User: The target is a DUF305 domain-containing protein from Kibdelosporangium, possibly just one domain of it.

Target sequence: MLGHMTHRASKIIAVLSACVLAGCTSEPPATQPTTTPPPAPTTTTTTTTTTVPPTTSRVPRQIEPLPGGKKIAPTLCRQAQFSMHSAVVGWHGVATAYVQNNQPVPDRSWEETVRVAPDFKEGPMRQRPLLIQAGVPENHVVIKDLDAFLAAVEEELEVARTKNEAKVLEVDRKLRDARDNFAESCGAIQS

Starting binder, a 65-residue minibinder: KIKIKKDFISKYKNGEPLTEEDIRAIFRRPPQEELDAYTLEDFDLMDKQLDEIADIFTEEAKKAN

Folding the sequences together gives this model.
């Protein structure tokens, strides 16, 4: 990377600074100890009567098959995943990247996040009925995973409204986890 | 076919000016007709492009230091 920090890189920095807040800003979370982070694993410590590797805990979930053993088109899953991935990259660019580099999130980033977060929800929201029309029951874990992503975007909005830098990485993790959970569950019911 | 992410990345690599629309287009949901026409390979390419854009954002944040 070092070698290509030439004059061209300088031009791009100026444009990104000017444009990012205007159209594509959003950013996640900080304190989200919900499911992922903590301890690595965990703290199986107290009466730890077992050696505990699993506390790393990426156990694959059992995903209920669709009624009648039906499968949906893989592209239907991918449409939703693409929308979720776009939103994750958006939050990364506006706030997570600043926090990870020990820089304050600019005030403009908070303001733009509040303005554009509805766009980050639009993709998954539009995909939800398409999945149901394709045969996914509304109470299926695929739909629950999609709804968890939408809830994480709502948390992103609240973080931006309150300028709560301490939660940027937490919401980032929730968005990524929900995206990855959806990829797992939708992937299990695709043909 | 997959122009929007390609335009952003190409402009960045060539040192061309990026407009607000170029950046907003990264995150805009394509029309459903377009999404329905994409193949699995197209989605794989778009995911790679998004990952490259995330790396660009990381590098730009480092420079803001």
């Amino acid at each position: 990377m070092l070698g290509h920090m030439t004059h061209r890189a300088s031009k791009i920095i100026a444009v990104l600074s000017a444009c990012v807040l205007a159209g594509c800003t959003s950013e996640p979370p900080a304190t989200q100890p919900t499911t992922t982070p903590p301890p690595a694993p965990t703290t199986t410590t107290t009466t730890t009567t077992t050696t505990v590797p699993p506390t790393t805990s990426r156990v694959p979930r059992q995903i209920e098959p669709l009624p009648g053993g039906k499968k949906i088109a893989p592209t239907l899953c991918r449409q939703a995943q693409f929308s979720m991935h776009s939103a994750v990259v958006g939050w990364h660019g506006v706030a997570t990247a600043y926090v990870q580099n020990n820089q304050p999130v600019p005030d403009r980033s908070w303001e733009e996040t509040v303005r554009v977060a509805p766009d980050f929800k639009e993709g998954p929201m539009r995909q939800r009925p398409l999945l149901i029309q394709a045969g996914v029951p509304e109470n299926h874990v695929v739909i629950k995973d999609l709804d968890a992503f939408l809830a994480a975007v709502e948390e992103e909005l609240e973080v931006a409204r309150t300028k709560n830098e301490a939660k940027v990485l937490e919401v980032d993790r929730k968005l990524r986890d929900a995206r990855d959970n959806f990829a797992e569950s939708c992937g299990a019911i695709q043909s | 076919k997959i122009k929007i992410k390609k335009d952003f990345i190409s402009k960045y690599k060539n040192g061309e000016p990026l407009t607000e629309e170029d950046i907003r287009a990264i995150f805009r949901r394509p029309p459903q007709e377009e999404l329905d026409a994409y193949t699995l390979e197209d989605f794989d390419l778009m995911d790679k492009q998004l990952d490259e854009i995330a790396d660009i954002f990381t590098e730009e944040a480092k420079k803001a230091n």

What is the site like?

Expert: It is mostly helical. Target Leu16, Phe82 and Val89 offer nonpolar surface, with polar Arg78, Gln79, His85 and His92 nearby. All structures and binding effects here are predicted by computation, not measured in a laboratory.

User: The starting binder is the current lead. What about a trial with arginine in place of its Glu20, asparagine in place of Glu59 and serine in place of Lys63?

Expert: Predicted binding is essentially unchanged. Binder position 20 gains a salt bridge to target Glu112 but sits near the like-charged Arg115, which may cancel the benefit. The other two make no steady contact before or after.

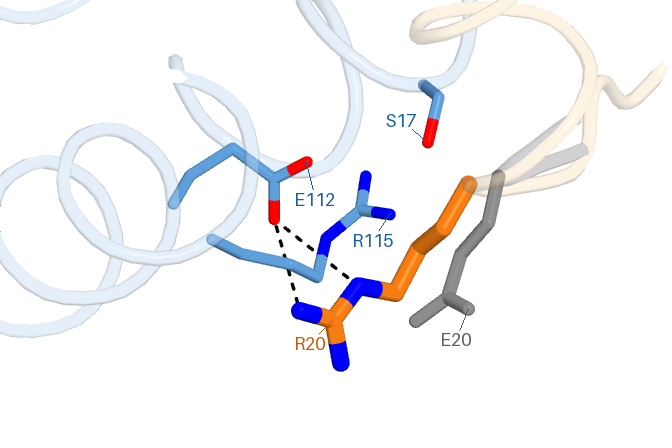
Arginine in place of Glu20 near target Glu112 and Arg115, with the old side chain gray, the new one orange and target residues blue. Each close-up shows one of several predicted models, with close polar atoms joined by dashes; a bond that most other predictions lack is treated as absent in the text.

User: Lysine in place of Phe27, asparagine in place of Asp44 and arginine in place of Asp47?

Expert: Predicted affinity is far lower, and no reliable bound arrangement emerges. In the lead, Phe27 rests on target Ser86, Val89, Gly90 and Phe120, and both aspartates pair with target Arg78. Charging a nonpolar contact and removing both salt bridges could each contribute.

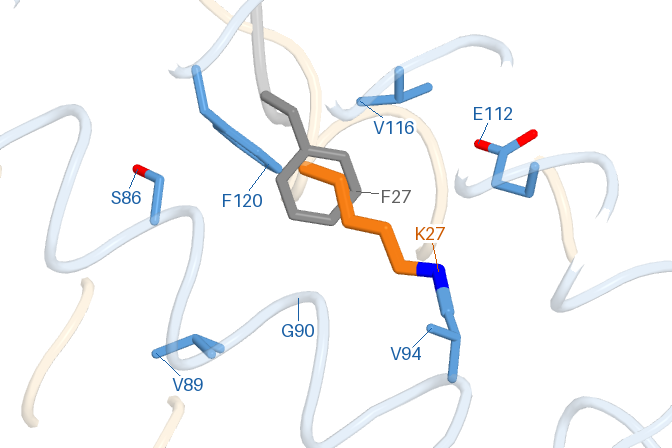
Lysine in place of Phe27, with target Ser86, Val89, Gly90 and Phe120.

User: Valine in place of both Glu59 and Ala61, with tyrosine in place of Lys63?

Expert: The set is predicted to be harmless. Val61 keeps alanine's contact with target Ala97 and adds Ile13 and Tyr98, but binder Lys5 and Arg29 lose contacts. Positions 59 and 63 still have no steady partner.

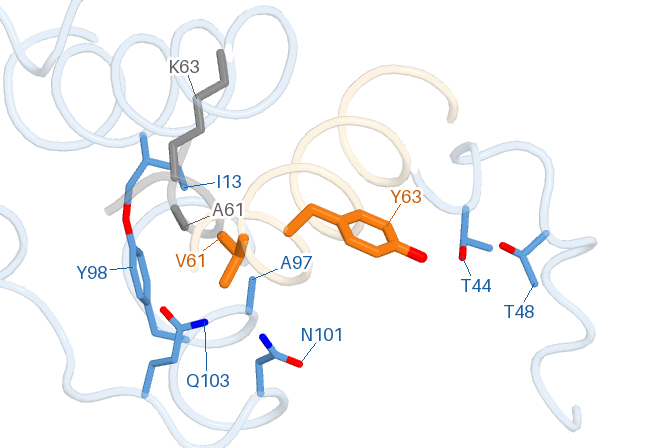
Valine in place of Ala61 and tyrosine in place of Lys63, with target Ile13, Ala97 and Tyr98.

User: Arginine in place of Glu20, serine in place of Ala54 and asparagine in place of Ala64?

Expert: The prediction stays about level. Arg20 again pairs with target Glu112, now near both Arg108 and Arg115. Ser54 lies against target Val89 as alanine does, and position 64 still only grazes target Gln103.

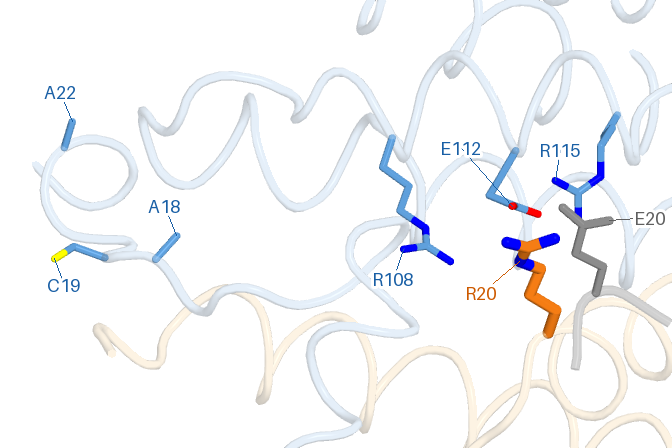
Arginine in place of Glu20, with target Arg108, Glu112 and Arg115.

User: Serine in place of Phe57, isoleucine in place of Glu59 and tyrosine in place of Lys62?

Expert: This comes out behind in the prediction. Phe57 covers target Val89 and Gly93, whereas serine reaches only Gly93, so lost nonpolar packing is a plausible cause. Position 62 loses only faint contacts, and Ile59 makes no steady ones.

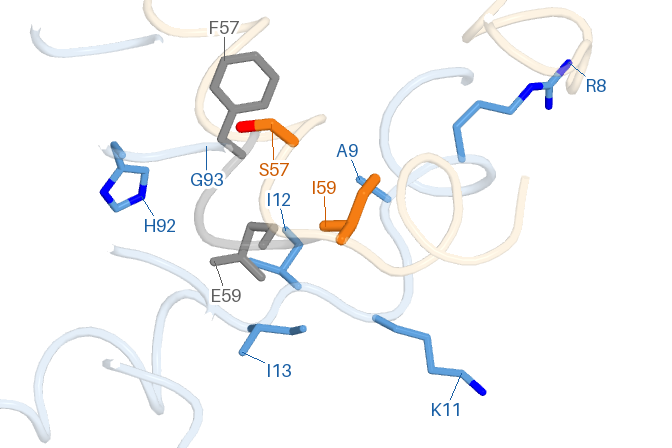
Serine in place of Phe57 and isoleucine in place of Glu59, with target His92 and Gly93.

User: Histidine in place of Arg24 and tryptophan in place of Phe27?

Expert: Predicted affinity hardly moves. His24 gains contact with target Glu112. Trp27 keeps target Gly90 and Phe120, trading Ser86 and Val89 for Val116, so this patch seems to accept a larger aromatic.

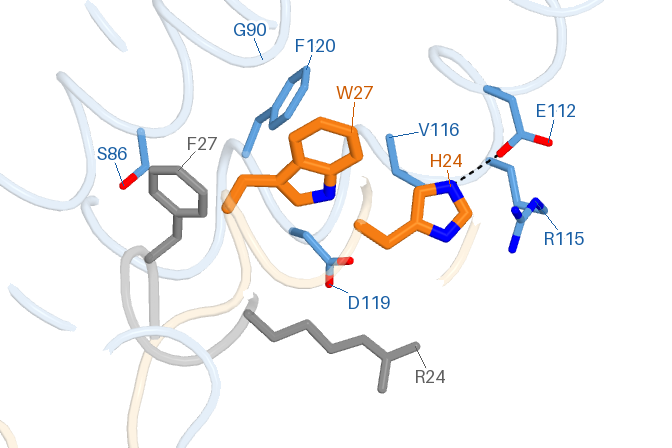
Histidine in place of Arg24 and tryptophan in place of Phe27, with target Gly90, Glu112, Val116 and Phe120.

User: Phenylalanine in place of Asp47 and glutamate in place of Lys63?

Expert: Together they are predicted to be harmless. Position 47 gives up its salt bridge to target Arg78 and hydrogen bond to His85, but the ring lies against Gln81, Phe82 and His85. That packing may compensate, as may Glu63's new salt bridge to target Arg8.

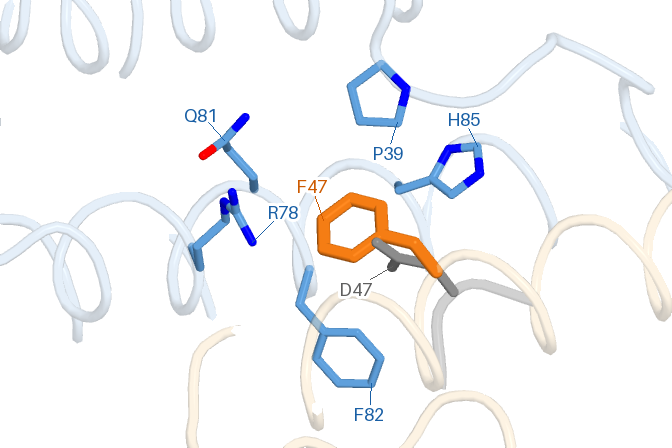
Phenylalanine in place of Asp47, with target Arg78, Gln81, Phe82 and His85.

User: Phenylalanine in place of Leu50, serine in place of Ala54 and methionine in place of Glu60?

Expert: Predicted binding is improved, and this becomes the current lead. Phe50 keeps leucine's contacts with target Phe82, His85 and Ser86 and also reaches Val89. Ser54 adds a backbone hydrogen bond with target His92, and Met60 offers target Leu16 a nonpolar neighbor instead of a charged one. Fuller nonpolar packing may explain the gain, but no substitution can take sole credit.

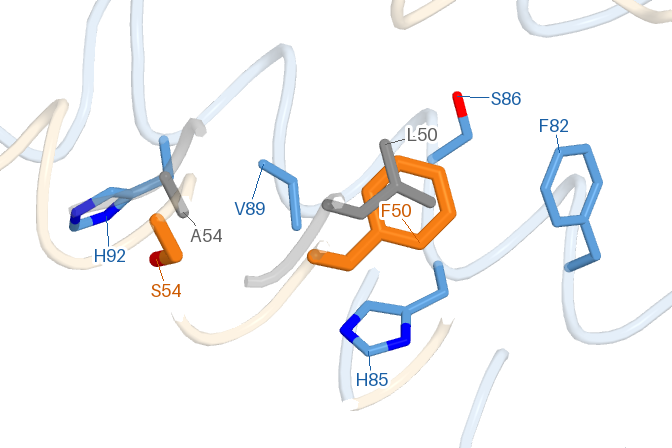
Phenylalanine in place of Leu50 and serine in place of Ala54, with target Phe82, His85, Ser86, Val89 and His92.

User: On that lead, aspartate in place of Leu35 and serine in place of Asp51?

Expert: The pair falls far behind in the prediction. Asp35 hydrogen bonds to target Gln79 but loses leucine's packing on Gln79 and Phe82, while Ser51 drops aspartate's bond to target His85. Binder Gln32 and Asp36 also release Gln79, suggesting wider disruption.

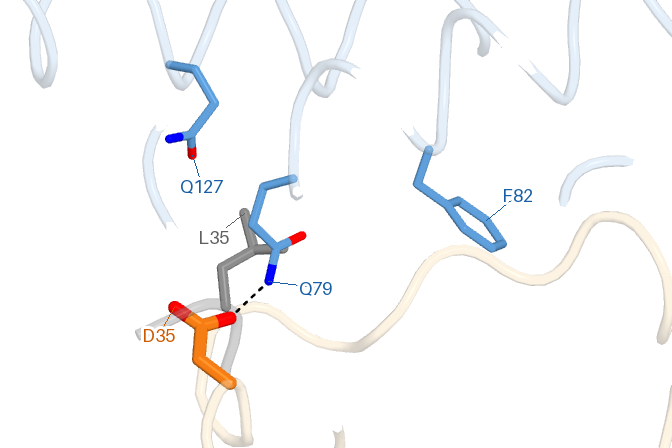
Aspartate in place of Leu35, with target Gln79 and Phe82.

User: Tyrosine in place of Phe50 and methionine in place of Phe57?

Expert: Predicted affinity is lower. Tyr50 keeps the same neighbors, though its hydroxyl may be awkward to bury. Met57, like serine earlier, holds target Gly93 but loses Val89.

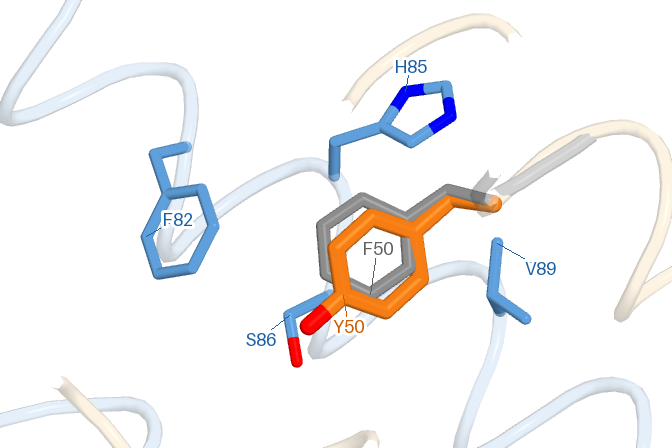
Tyrosine in place of Phe50, with target Phe82, His85, Ser86 and Val89.

User: Phenylalanine in place of Tyr38 and glutamate in place of Lys63?

Expert: Predicted binding is about the same. Either ring merely brushes target Thr75, and Glu63 gives up lysine's contact with target Cys19 at no evident cost.

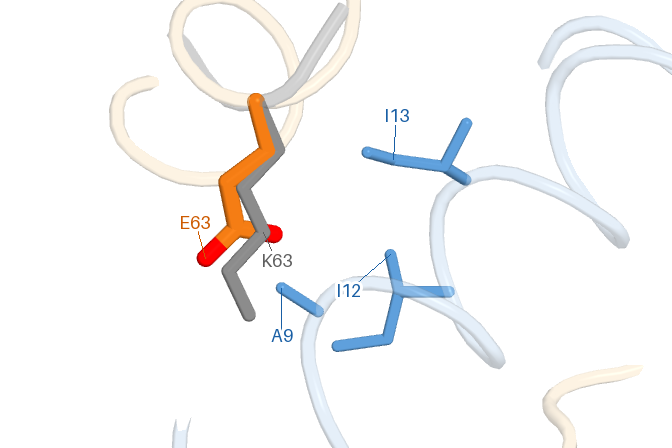
Glutamate in place of Lys63, with target Ala9, Ile12 and Ile13.

User: Valine in place of Ile26, serine in place of Met60 and glutamate in place of Lys63?

Expert: This combination is predicted to be harmful. Position 26 loses a faint contact with target Ser86, while positions 60 and 63 leave target Leu16 and Cys19 for Ala9. Since Glu63 is tolerated in other trials, losing methionine's packing is the likelier cause.

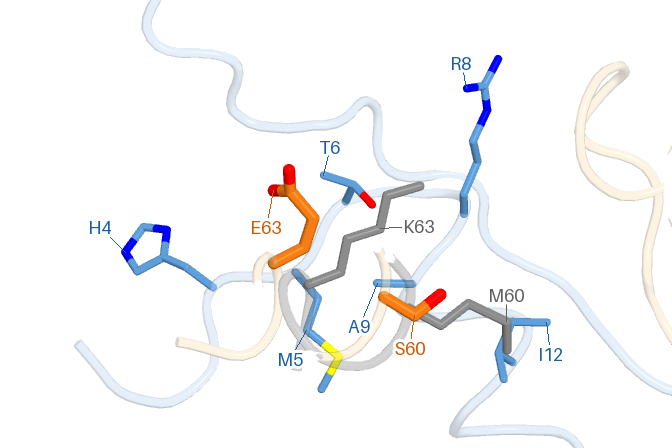
Serine in place of Met60 and glutamate in place of Lys63, with target Arg8, Ala9 and Ile12.

User: Arginine in place of Lys1 and valine in place of Leu40?

Expert: The prediction shows no real change. Position 1 leaves target Phe82, and the shorter Val40 only skims target Pro74 and Thr75, where leucine packs. Neither contact appears essential.

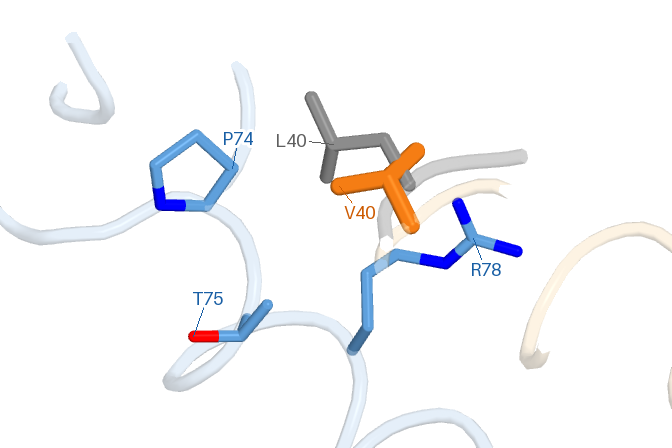
Valine in place of Leu40, with target Pro74, Thr75 and Arg78.

User: Alanine in place of Ser54, asparagine in place of Thr58 and glutamine in place of Met60?

Expert: Predicted binding is reduced. Ala54 loses the backbone bond with target His92, although Asn58 keeps threonine's bond to it. Gln60 moves from target Leu16 to Cys19, again suggesting that methionine's nonpolar contact matters.

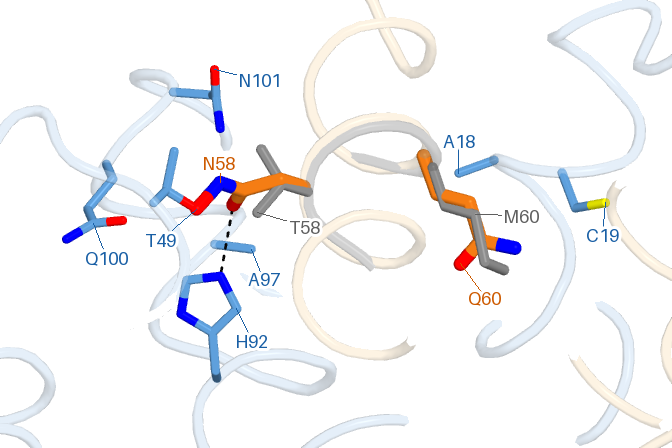
Asparagine in place of Thr58 and glutamine in place of Met60, with target Cys19 and His92.

User: Methionine in place of Lys1 and lysine in place of Arg29?

Expert: The pair is predicted to be helpful and becomes the current lead. Arg29 sits against target Gly123 and the like-charged Arg126, whereas Lys29 rests on Glu122, plausibly easing repulsion. Met1 has only slight contact with target Phe82, where lysine packs. Binder Ser54 loses its bond with target His92, so that bond looks dispensable.

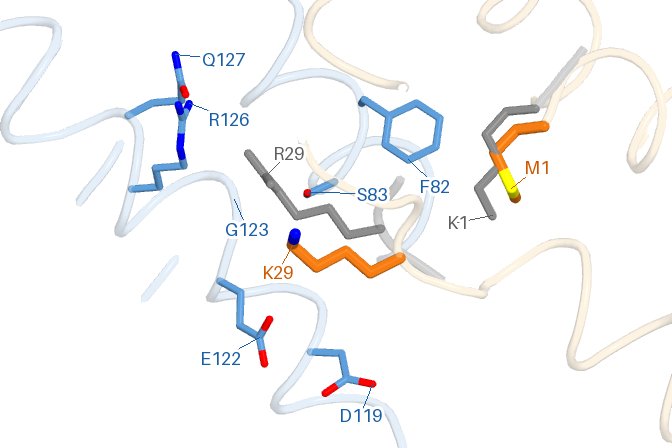
Methionine in place of Lys1 and lysine in place of Arg29, with target Phe82, Glu122 and Arg126.

User: From there, arginine in place of Ile26 and tyrosine in place of Phe57?

Expert: Predicted affinity is much lower. Arg26 loses a faint contact with target Ser86, binder Lys29 leaves target Glu122, and Tyr57 still covers target Val89 and Gly93. The contacts do not explain so large a drop.

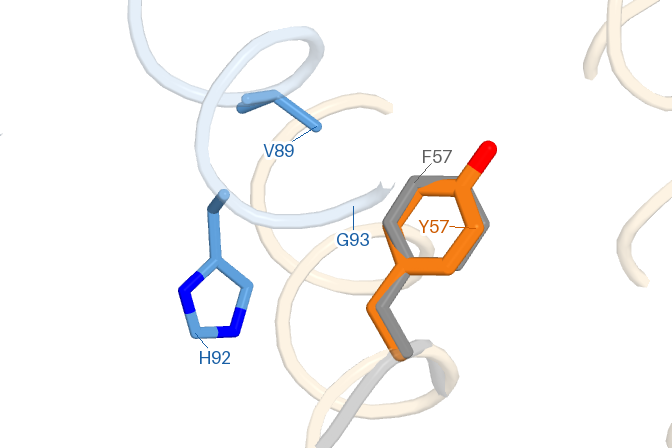
Tyrosine in place of Phe57, with target Val89, His92 and Gly93.

User: Arginine in place of Gln32 and tryptophan in place of Phe57?

Expert: This comes out behind in the prediction. Gln32 hydrogen bonds to target Gln79 and Arg126, while arginine loses both bonds and brings like charges together. Trp57 bonds to the backbone of target Val89 but packs on His92 and Gly93 rather than Val89. Either substitution could be responsible.

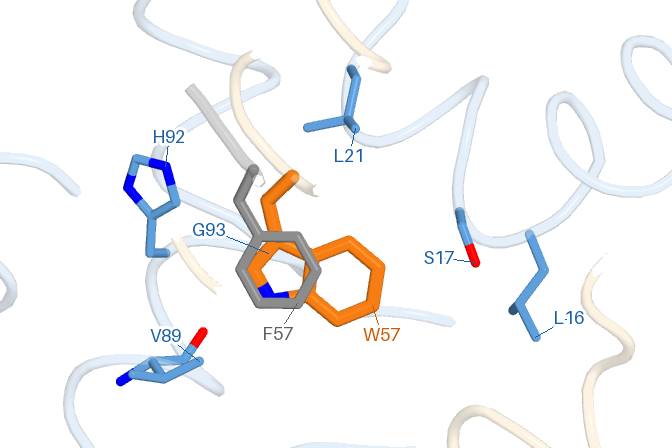
Tryptophan in place of Phe57, with target Val89, His92 and Gly93.

User: Leucine in place of Phe43 and glycine in place of Ala64?

Expert: Predicted binding is reduced. Leu43 still touches target Arg78 and gains Phe82, but loses the backbone bond with Arg78 and the packing on Gln79. Nearby hydrogen bonds to target Gln79 and His85 also disappear. Gly64 loses contact with target Cys19 and may loosen the helix.

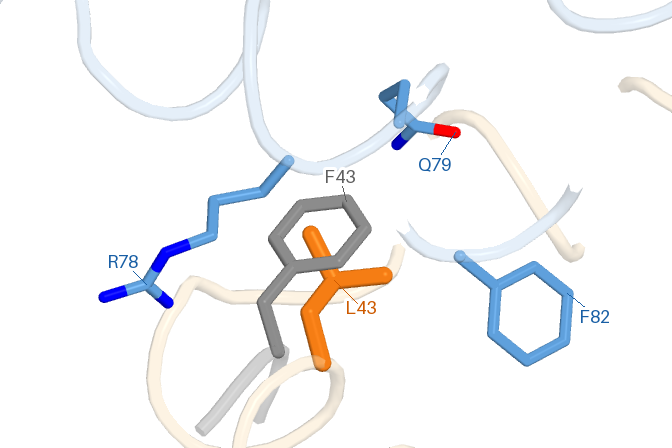
Leucine in place of Phe43, with target Arg78, Gln79 and Phe82.

User: Which design is best overall?

Expert: The current lead, which carries Met1, Lys29, Phe50, Ser54 and Met60. Its modelled interface is confident, and it comes out far ahead of the start in the prediction.

Final sequence: MIKIKKDFISKYKNGEPLTEEDIRAIFRKPPQEELDAYTLEDFDLMDKQFDEISDIFTEMAKKAN

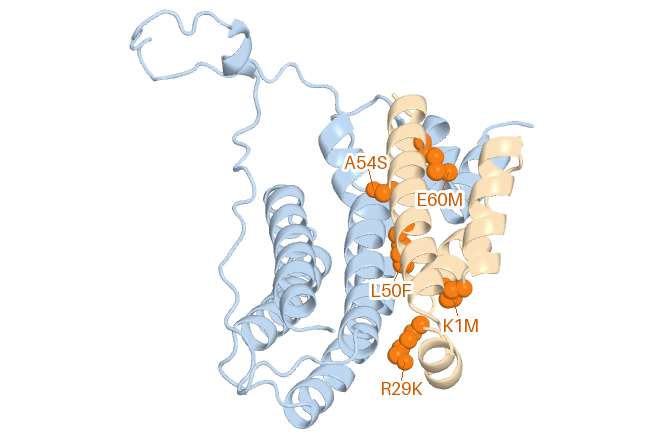
The final complex, with the target pale blue, the binder pale orange and the substituted side chains as orange spheres.

User: What does this target want from a binder?

Expert: The predictions favor nonpolar cover along the target helix from Phe82 to Gly93: an aromatic at binder position 27, leucine at 35, and phenylalanine at 50 and 57. They also favor Phe43 against target Arg78 and Gln79, and Met60 against target Leu16. Around this core, binder Asp44 and Asp47 pair with target Arg78, though phenylalanine is tolerated at 47. Binder Gln32 and Asp36 hydrogen bond to target Gln79, and lysine at 29 appears preferable to arginine. Binder positions 59 and 63 seem permissive.

The predictions argue against charge at binder positions 27 and 35, polar side chains at 60, arginine beside target Arg126, and replacing binder Phe57. Because substitutions always come in groups, each preference remains an inference.